Fitting a helical minibinder to a bacterial UPF0311 protein

A protein surface made of nonpolar side chains and exposed backbone poses a double chemical problem. A binder has to cover the nonpolar groups closely enough to displace water, while compensating for any hydrogen bonds that the backbone loses as the water leaves. The bacterial UPF0311 protein G7Y85_06995 presented such a site, assembled from strands, loops and part of a helix.

Target sequence: MPRLESEFLCAMHATLQAPPEVIGPTPEGIRVNFYVTGGTLDGPRLKGRLRAVGADFFTLRRDGVGELDVRTTIETDDGALIYVQYHGVGDLGEQGYERFLAGELPPRVALQTGPRFSSAHPDYQWLHRLYCVGRGEVDMQTFEVRYDIHALR

The starting design was a minibinder of 65 residues: MSSDDEDEEERRRLRIAITNLQFKIQMYEYYAKNADDPEERREARRILRALRRLLRRLQRIQARM

Computed backbone of the complex, before any changes:
């Protein structure tokens, strides 16, 4: 099988509300909202900040896998607005669900995501032709998320 | 190690403790309201009061740093 090829798009750093908004146990798992308070993007063709809007509308499954459901907005250095949407997973481990119910935040969680970008700005139309992956981590001590985001080639 | 480095580390540890406590408080707020067993709700309320007292104490320490 040929290796997957990709091109680095940007590094993303997000800050989150601390503590998160706990909705609690539902039939789908433990629901928690991690609101975005800010952040930065830095890449060769994409530089800017995350606006203090949007969230990860997160669900922790009983098997300890977290399901990410993120919507947020980038404001680029040159004034474009870019809508960001992605799903993904974060594995909190076999005991993750029970520990979360006990009020124990995991210190760090590795994240795998599929970011999508869209903008009406003429300089960013190329984003619509990309299929992206993000590999990252959330730090629950600082409530910061970092991703390296690549476009598939 | 300088005293600025020690102060910075102490502030970091306190921030982490406060955040973890705030998260634990949210879970106990849920249990105090929604646990099926009245005895579990009462126990959750007792724990919640203790956690809130600790949070206020830590936040006062933080404000002085």
């Amino acid at each position: 099988m040929p290796r997957l090829e990709s091109e680095f798009l940007c590094a993303m750093h997000a800050t989150l509300q601390a503590p998160p908004e706990v909705i609690g146990p539902t039939p789908e798992g433990i629901r928690v909202n991690f609101y975005v308070t800010g952040g930065t993007l830095d890449g060769p063709r994409l530089k800017g900040r995350l606006r203090a809007v949007g969230a990860d509308f997160f669900t922790l499954r009983r098997d300890g896998v977290g399901e990410l459901d993120v919507r947020t907005t980038i404001e680029t250095d040159d004034g474009a607005l870019i809508y960001v949407q992605y799903h993904g997973v974060g594995d909190l481990g076999e005991q993750g669900y029970e520990r979360f119910l006990a009020g124990e935040l995991p210190p760090r969680v590795a994240l795998q995501t599929g970011p999508r970008f869209s903008s009406a700005h003429p300089d960013y139309q190329w984003l619509h032709r990309l299929y992206c992956v993000g590999r990252g981590e959330v730090d629950m001590q600082t409530f910061e998320v970092r991703y390296d985001i690549h476009a598939l080639r | 190690m300088s005293s600025d480095d020690e102060d910075e580390e102490e502030r970091r540890r306190l921030r982490i403790a406060i955040t973890n406590l705030q998260f634990k408080i949210q879970m106990y707020e849920y249990y105090a309201k929604n646990a099926d067993d009245p005895e579990e709700r009462r126990e959750a309320r007792r724990i919640l009061r203790a956690l809130r007292r600790l949070l206020r104490r830590l936040q006062r320490i933080q404000a002085r740093m």

All structures and effects on binding described here were computed, not measured. The binder met the target through its first helix, and each step altered the working design, meaning the best one found up to that point.

The first step, Y30L, replaced a binder tyrosine that rested against target Pro25. The change was predicted to be harmless but no real gain, and it was not kept. The leucine lay against target Val22 instead. Binder Phe23 traded target Gly103 for Phe143 and binder Met27 reached Val22, while binder Tyr31 lost its hydrogen bond to the backbone of target Leu101. These gains and losses may have cancelled.

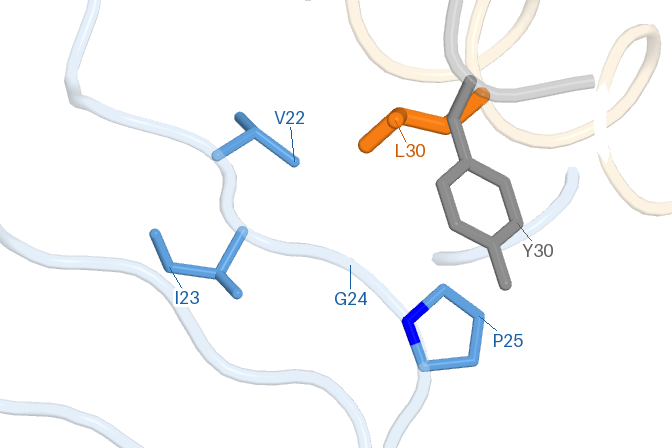
Y30L is shown near target Val22, Ile23, Gly24 and Pro25, with the old side chain gray, the new one orange and the target residues blue. These views use one predicted model apiece and draw its polar contacts as dashes; the text goes by what most predictions agree on, which may be fewer bonds.

The next step combined F23D and Q26H. Binder Phe23 had nestled among target Val22, Phe100, Gly103 and Leu105, and binder Gln26 had hydrogen bonded to the backbone of target Pro20 and Val22. The pair was predicted to destabilize the complex. No reliable binding geometry emerged. Placing a carboxylate among nonpolar groups was probably costly, although the histidine could also have been responsible.

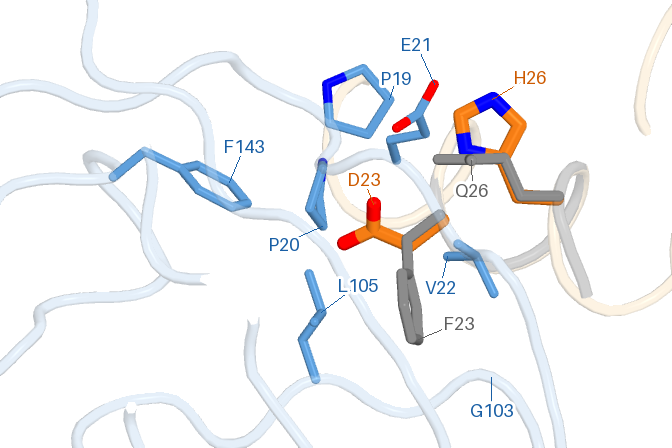
F23D and Q26H are laid onto the earlier design's pose, near target Pro20, Val22, Gly103 and Leu105.

Q22R exchanged the binder glutamine lying against target Pro19 for arginine. This variant was predicted to bind more weakly, and its position on the target was uncertain. A proline ring offers no partner for a charge, which may have made arginine a poor neighbor.

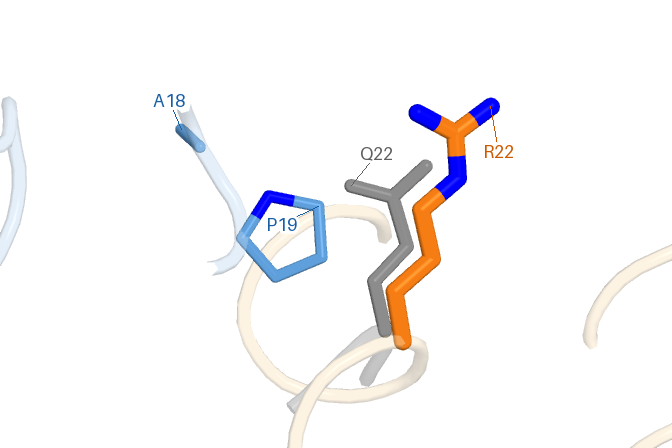
Q22R is shown beside target Ala18 and Pro19.

F23W and Y31A enlarged the binder ring next to target Val22 and Phe100 and removed the tyrosine that touched and hydrogen bonded to target Leu101. The modelled interface deteriorated, leaving no dependable arrangement to inspect. Crowding by tryptophan, loss of the tyrosine's interactions, or both could have accounted for this.

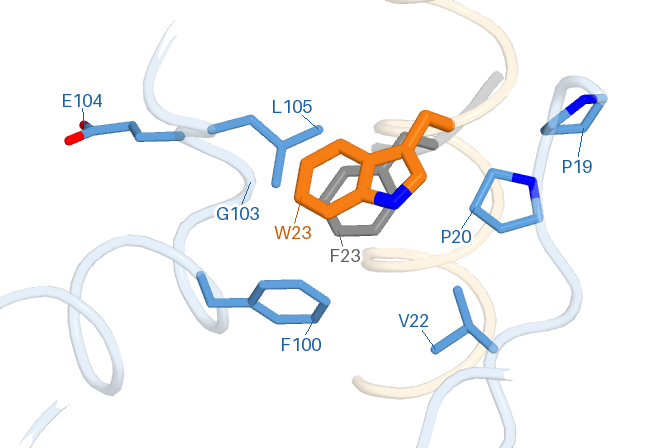
F23W is shown among target Pro20, Val22, Phe100, Gly103 and Leu105.

In I16R, arginine replaced the binder isoleucine that leaned on target Gln141. The change was predicted to be harmful. The new contacts could not be established, but a long, positively charged side chain may have been hard to accommodate beside this loop.

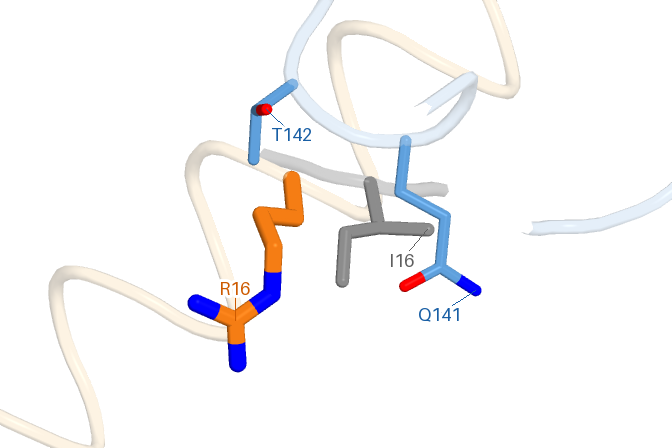
I16R is shown next to target Gln141 and Thr142.

Binder Thr19 sat against target Ala18 and Phe143, and T19L made it larger and wholly nonpolar. The variant was predicted to bind worse and could not be placed with confidence. Leucine matched these neighbors in polarity, so its size or shape was the likelier difficulty.

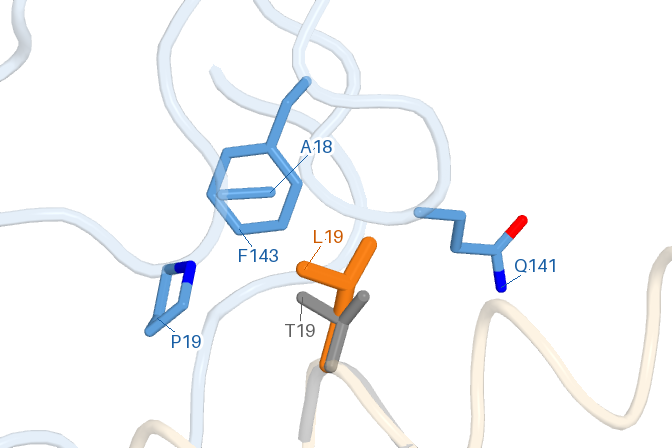
T19L is laid onto the earlier design's pose, near target Ala18, Pro19, Gln141 and Phe143.

N20I and Q26L then replaced binder amides with hydrocarbons. Asn20 had only grazed target Leu105, whereas Gln26 had bonded to the backbone of target Pro20 and Val22. Together the changes were predicted to destabilize the complex, and no clear binding mode remained. Leucine's inability to supply those hydrogen bonds was a plausible cause, though the isoleucine's effect could not be separated.

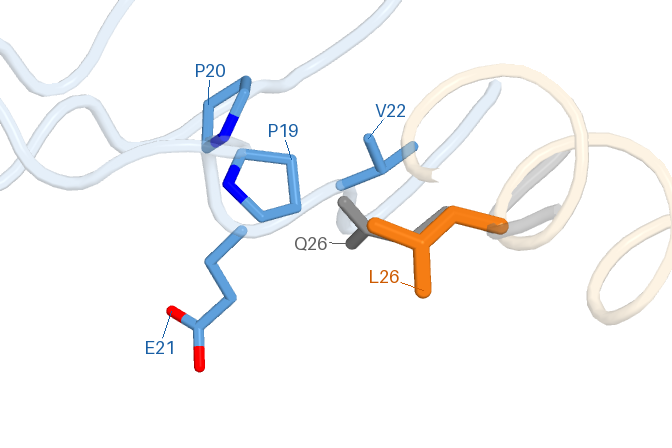
Q26L is laid onto the earlier design's pose, along target Pro19, Pro20, Glu21 and Val22.

Q26M changed the same backbone-binding glutamine by itself. Weaker binding was predicted, again without a trustworthy geometry. Methionine has roughly the reach of glutamine but lacks its amide, which can both donate and accept hydrogen bonds. Filling the space therefore appeared insufficient where the target presented its backbone.

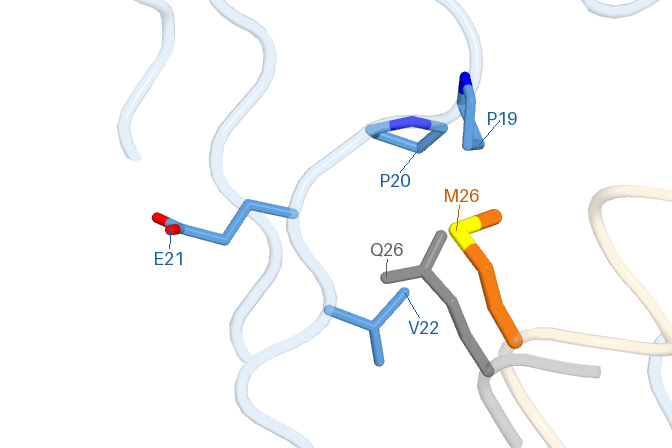
Q26M is shown alongside target Pro19, Pro20, Glu21 and Val22.

The following step paired F23S, which removed the ring beside target Phe100 and Leu105, with M27Y, at a binder methionine touching target Leu101 and Gly103. The combination was predicted to be harmful, and its contacts were unresolved. Serine may have left nonpolar surface uncovered, but the result said little about tyrosine alone.

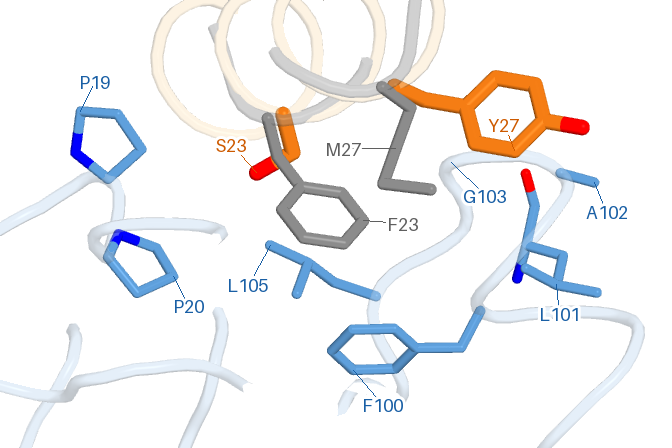
F23S and M27Y are laid onto the earlier design's pose, near target Phe100, Leu101, Gly103 and Leu105.

With the starting sequence still the working design, N20R was combined with Y30L. Binder Asn20 had brushed target Leu105, and Tyr30 had rested on target Pro25. This variant was predicted to bind more tightly, and both changes were carried forward. Arg20 made no lasting contact with the target, Leu30 lightly touched target Val22, Ile23 and Gly24, and binder Met27 gained contact with Val22. Since Y30L alone had been neutral, arginine seemed to contribute, either independently or together with leucine. The contacts did not explain how.

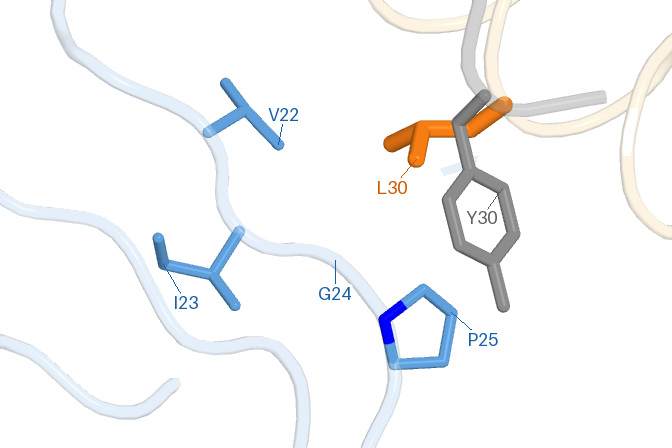
Y30L is shown near target Val22, Ile23, Gly24 and Pro25.

F23M substituted a flexible chain for the binder ring set among target Val22, Phe100, Gly103 and Leu105. The modelled interface deteriorated, and the binder had no well-defined placement. Because methionine is also nonpolar, the result suggested that the breadth and rigidity of the ring mattered too.

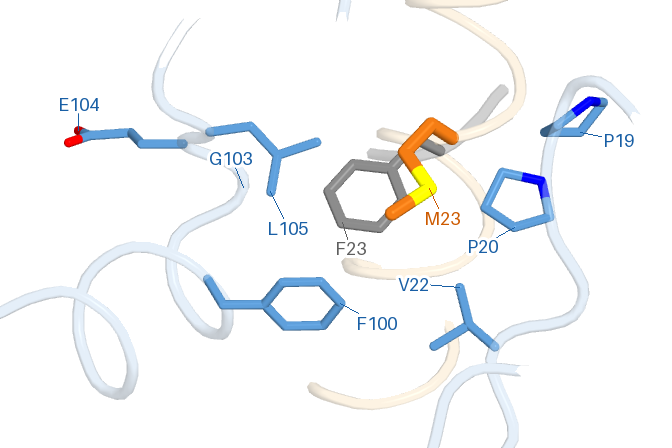
F23M is shown among target Pro20, Val22, Phe100, Gly103 and Leu105.

R20N and F23L restored asparagine in place of the binder arginine, which had no steady partner, and put leucine in place of the ring beside target Val22 and Phe100. The variant was predicted to bind worse. Asn20 skimmed target Met140 and Gln141, while Leu23 met target Pro20, Leu105 and Phe143 but no longer Val22, Phe100 or Gly103. Binder Leu30 settled against target Gly24, and binder Met27 lost target Leu101. Poorer coverage of the target helix was one possible cause, and removal of the arginine another.

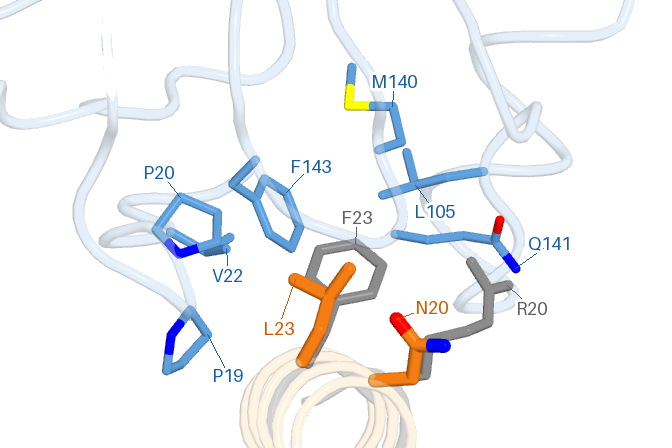
F23L and R20N are shown with target Pro20, Leu105, Met140, Gln141 and Phe143.

R20L and F23M altered the same binder residues, the unpartnered arginine and the ring against target Phe100 and Leu105. The pair was predicted to destabilize the complex greatly, and no credible arrangement was found. The loss exceeded that from F23M alone, implying that leucine served less well than arginine at position 20, at least in this combination.

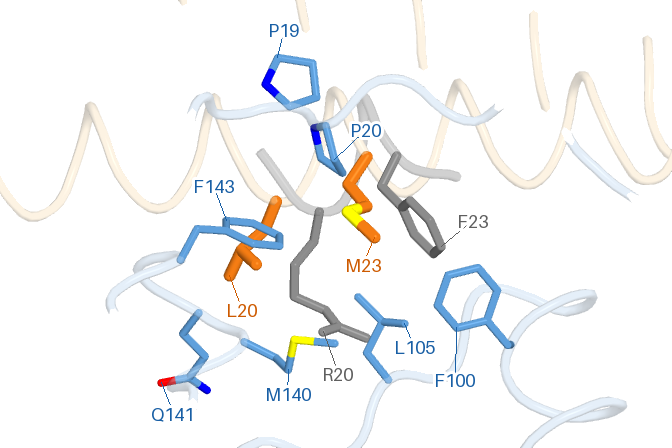
F23M and R20L are shown with target Pro20, Phe100, Leu105, Met140 and Gln141.

I16S put a small hydroxyl-bearing residue where the binder isoleucine had leaned on target Gln141. The change was predicted to be helpful and joined the working design. Ser16 formed a hydrogen bond to the backbone of Gln141. Farther along the helix, binder Lys24 gained contact with target Gly103, while binder Met27 lost target Val22 and Phe100. A short polar side chain probably suited the loop's accessible backbone better than a hydrocarbon did.

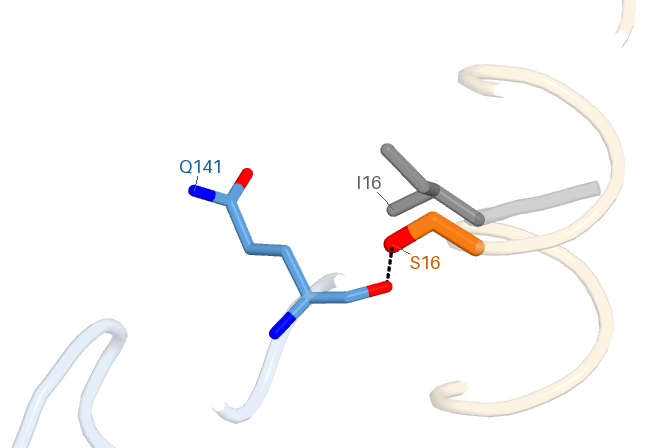
I16S is shown beside target Gln141.

M27F introduced a ring in place of the binder methionine that lay on target Leu101 and Gly103. The variant was predicted to bind far more tightly and became the working design. Phe27 kept those neighbors and also reached target Val22, Ile30 and Phe100. In addition, binder Phe23 gained target Val32, and binder Tyr31 hydrogen bonded to the Leu101 backbone. The new ring appeared to fill a nonpolar space between the target's strands and helix that the slender methionine had only partly occupied.

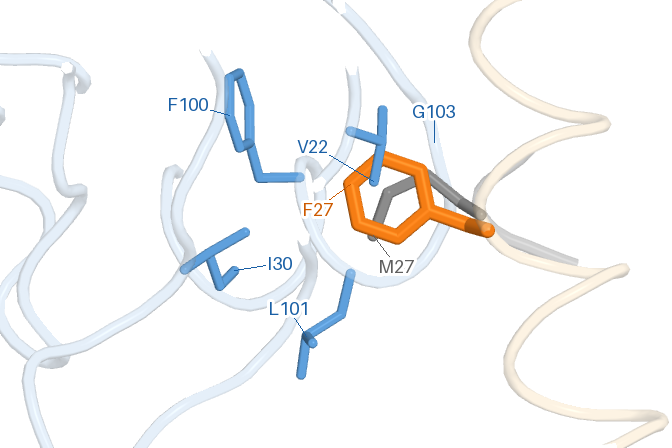
M27F is shown among target Val22, Ile30, Phe100, Leu101 and Gly103.

F27S exchanged that ring, which spanned from target Val22 and Ile30 to Phe100 and Leu101, for serine. The modelled interface deteriorated sharply, with no convincing placement of the binder. Serine was presumably too small and polar to cover this patch, in keeping with the advantage of phenylalanine over methionine.

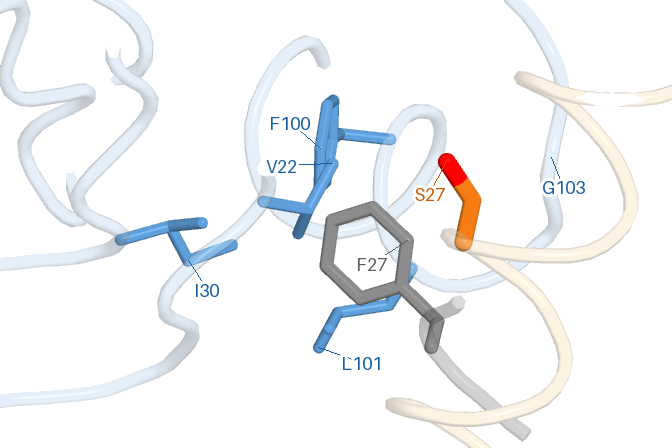
F27S is shown among target Val22, Ile30, Phe100, Leu101 and Gly103.

F23M was then made in the presence of Phe27, with binder Phe23 now touching target Pro20, Val22, Val32, Phe100, Gly103 and Leu105. The change was predicted to be very harmful. Methionine missed Val32 and Gly103, and the hydrogen bonds from binder Lys24 and Tyr31 to the backbone of target Ala102 and Leu101, respectively, disappeared. The ring at position 23 may thus have helped hold its polar neighbors in place, a role that Phe27 apparently could not take over.

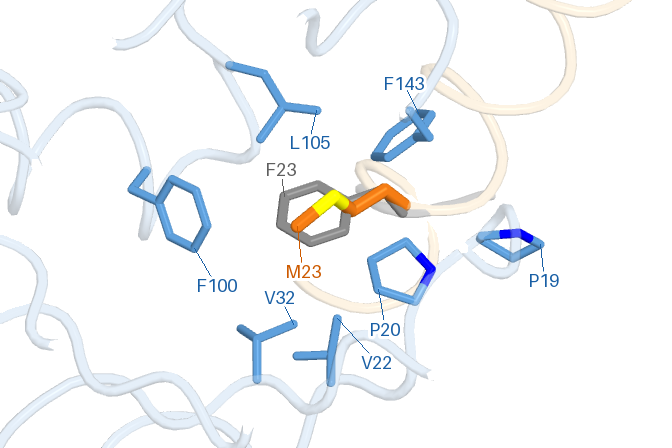
F23M is shown with target Pro20, Val22, Val32, Phe100 and Leu105.

S16K replaced the binder serine that bonded to the backbone of target Gln141. This variant was predicted to bind more weakly. Lysine lay against Gln141 without the hydrogen bond, and binder Phe23 lost target Val32. Taken with I16R, the result suggested that long, positively charged side chains fitted this position poorly.

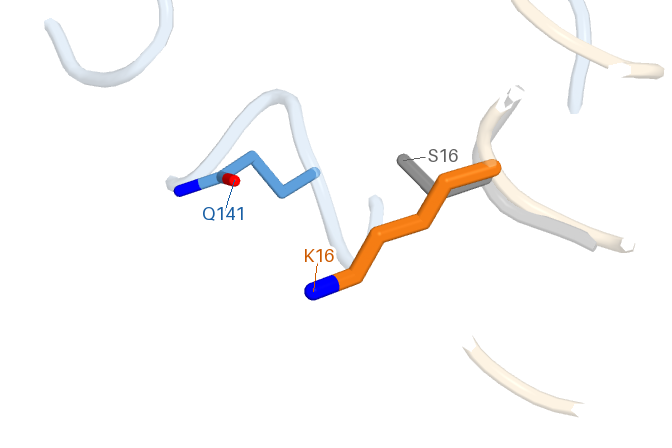
S16K is shown beside target Gln141.

The best design overall carried I16S, N20R, M27F and Y30L. It was predicted to bind far better than the starting design, and its interface was modelled with confidence.

Final sequence: MSSDDEDEEERRRLRSAITRLQFKIQFYELYAKNADDPEERREARRILRALRRLLRRLQRIQARM

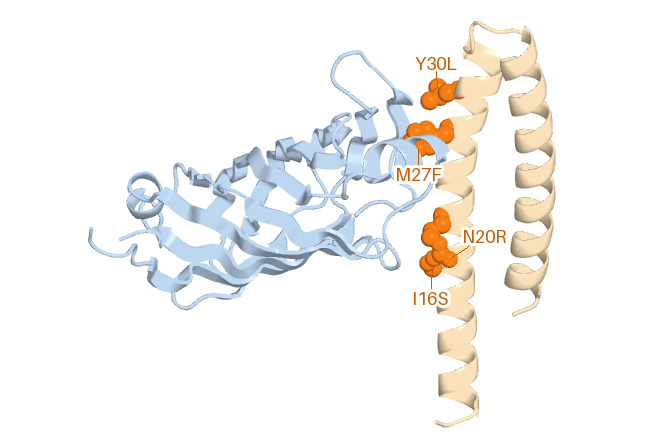
The whole final complex is shown with the target pale blue, the binder pale orange and the side chains that differ from the start as orange spheres.

For this target, the predictions favored a helix with phenylalanines at positions 23 and 27, one turn apart, covering the nonpolar surface around target Val22 and Phe100. Around these rings they favored side chains able to hydrogen bond to the target backbone: binder Ser16 to Gln141 and binder Gln26 to Pro20 and Val22. Binder Lys24 and Tyr31 made similar bonds to target Ala102 and Leu101, although neither was changed alone. Binder Thr19 and Gln22, beside target Ala18 and Pro19, were preferred to the larger residues tried. Arg20 with Leu30 was favored despite little direct contact, for reasons that remained unclear.

The predictions argued against methionine at either ring position, serine at 27, removal of the amide at 26, leucine at 19, and long positive side chains at 16 or 22. Every variant that gave up Phe23 was also predicted to bind worse. The preferred binder had a closely fitting aromatic center, bordered by polar groups that met the target's exposed backbone.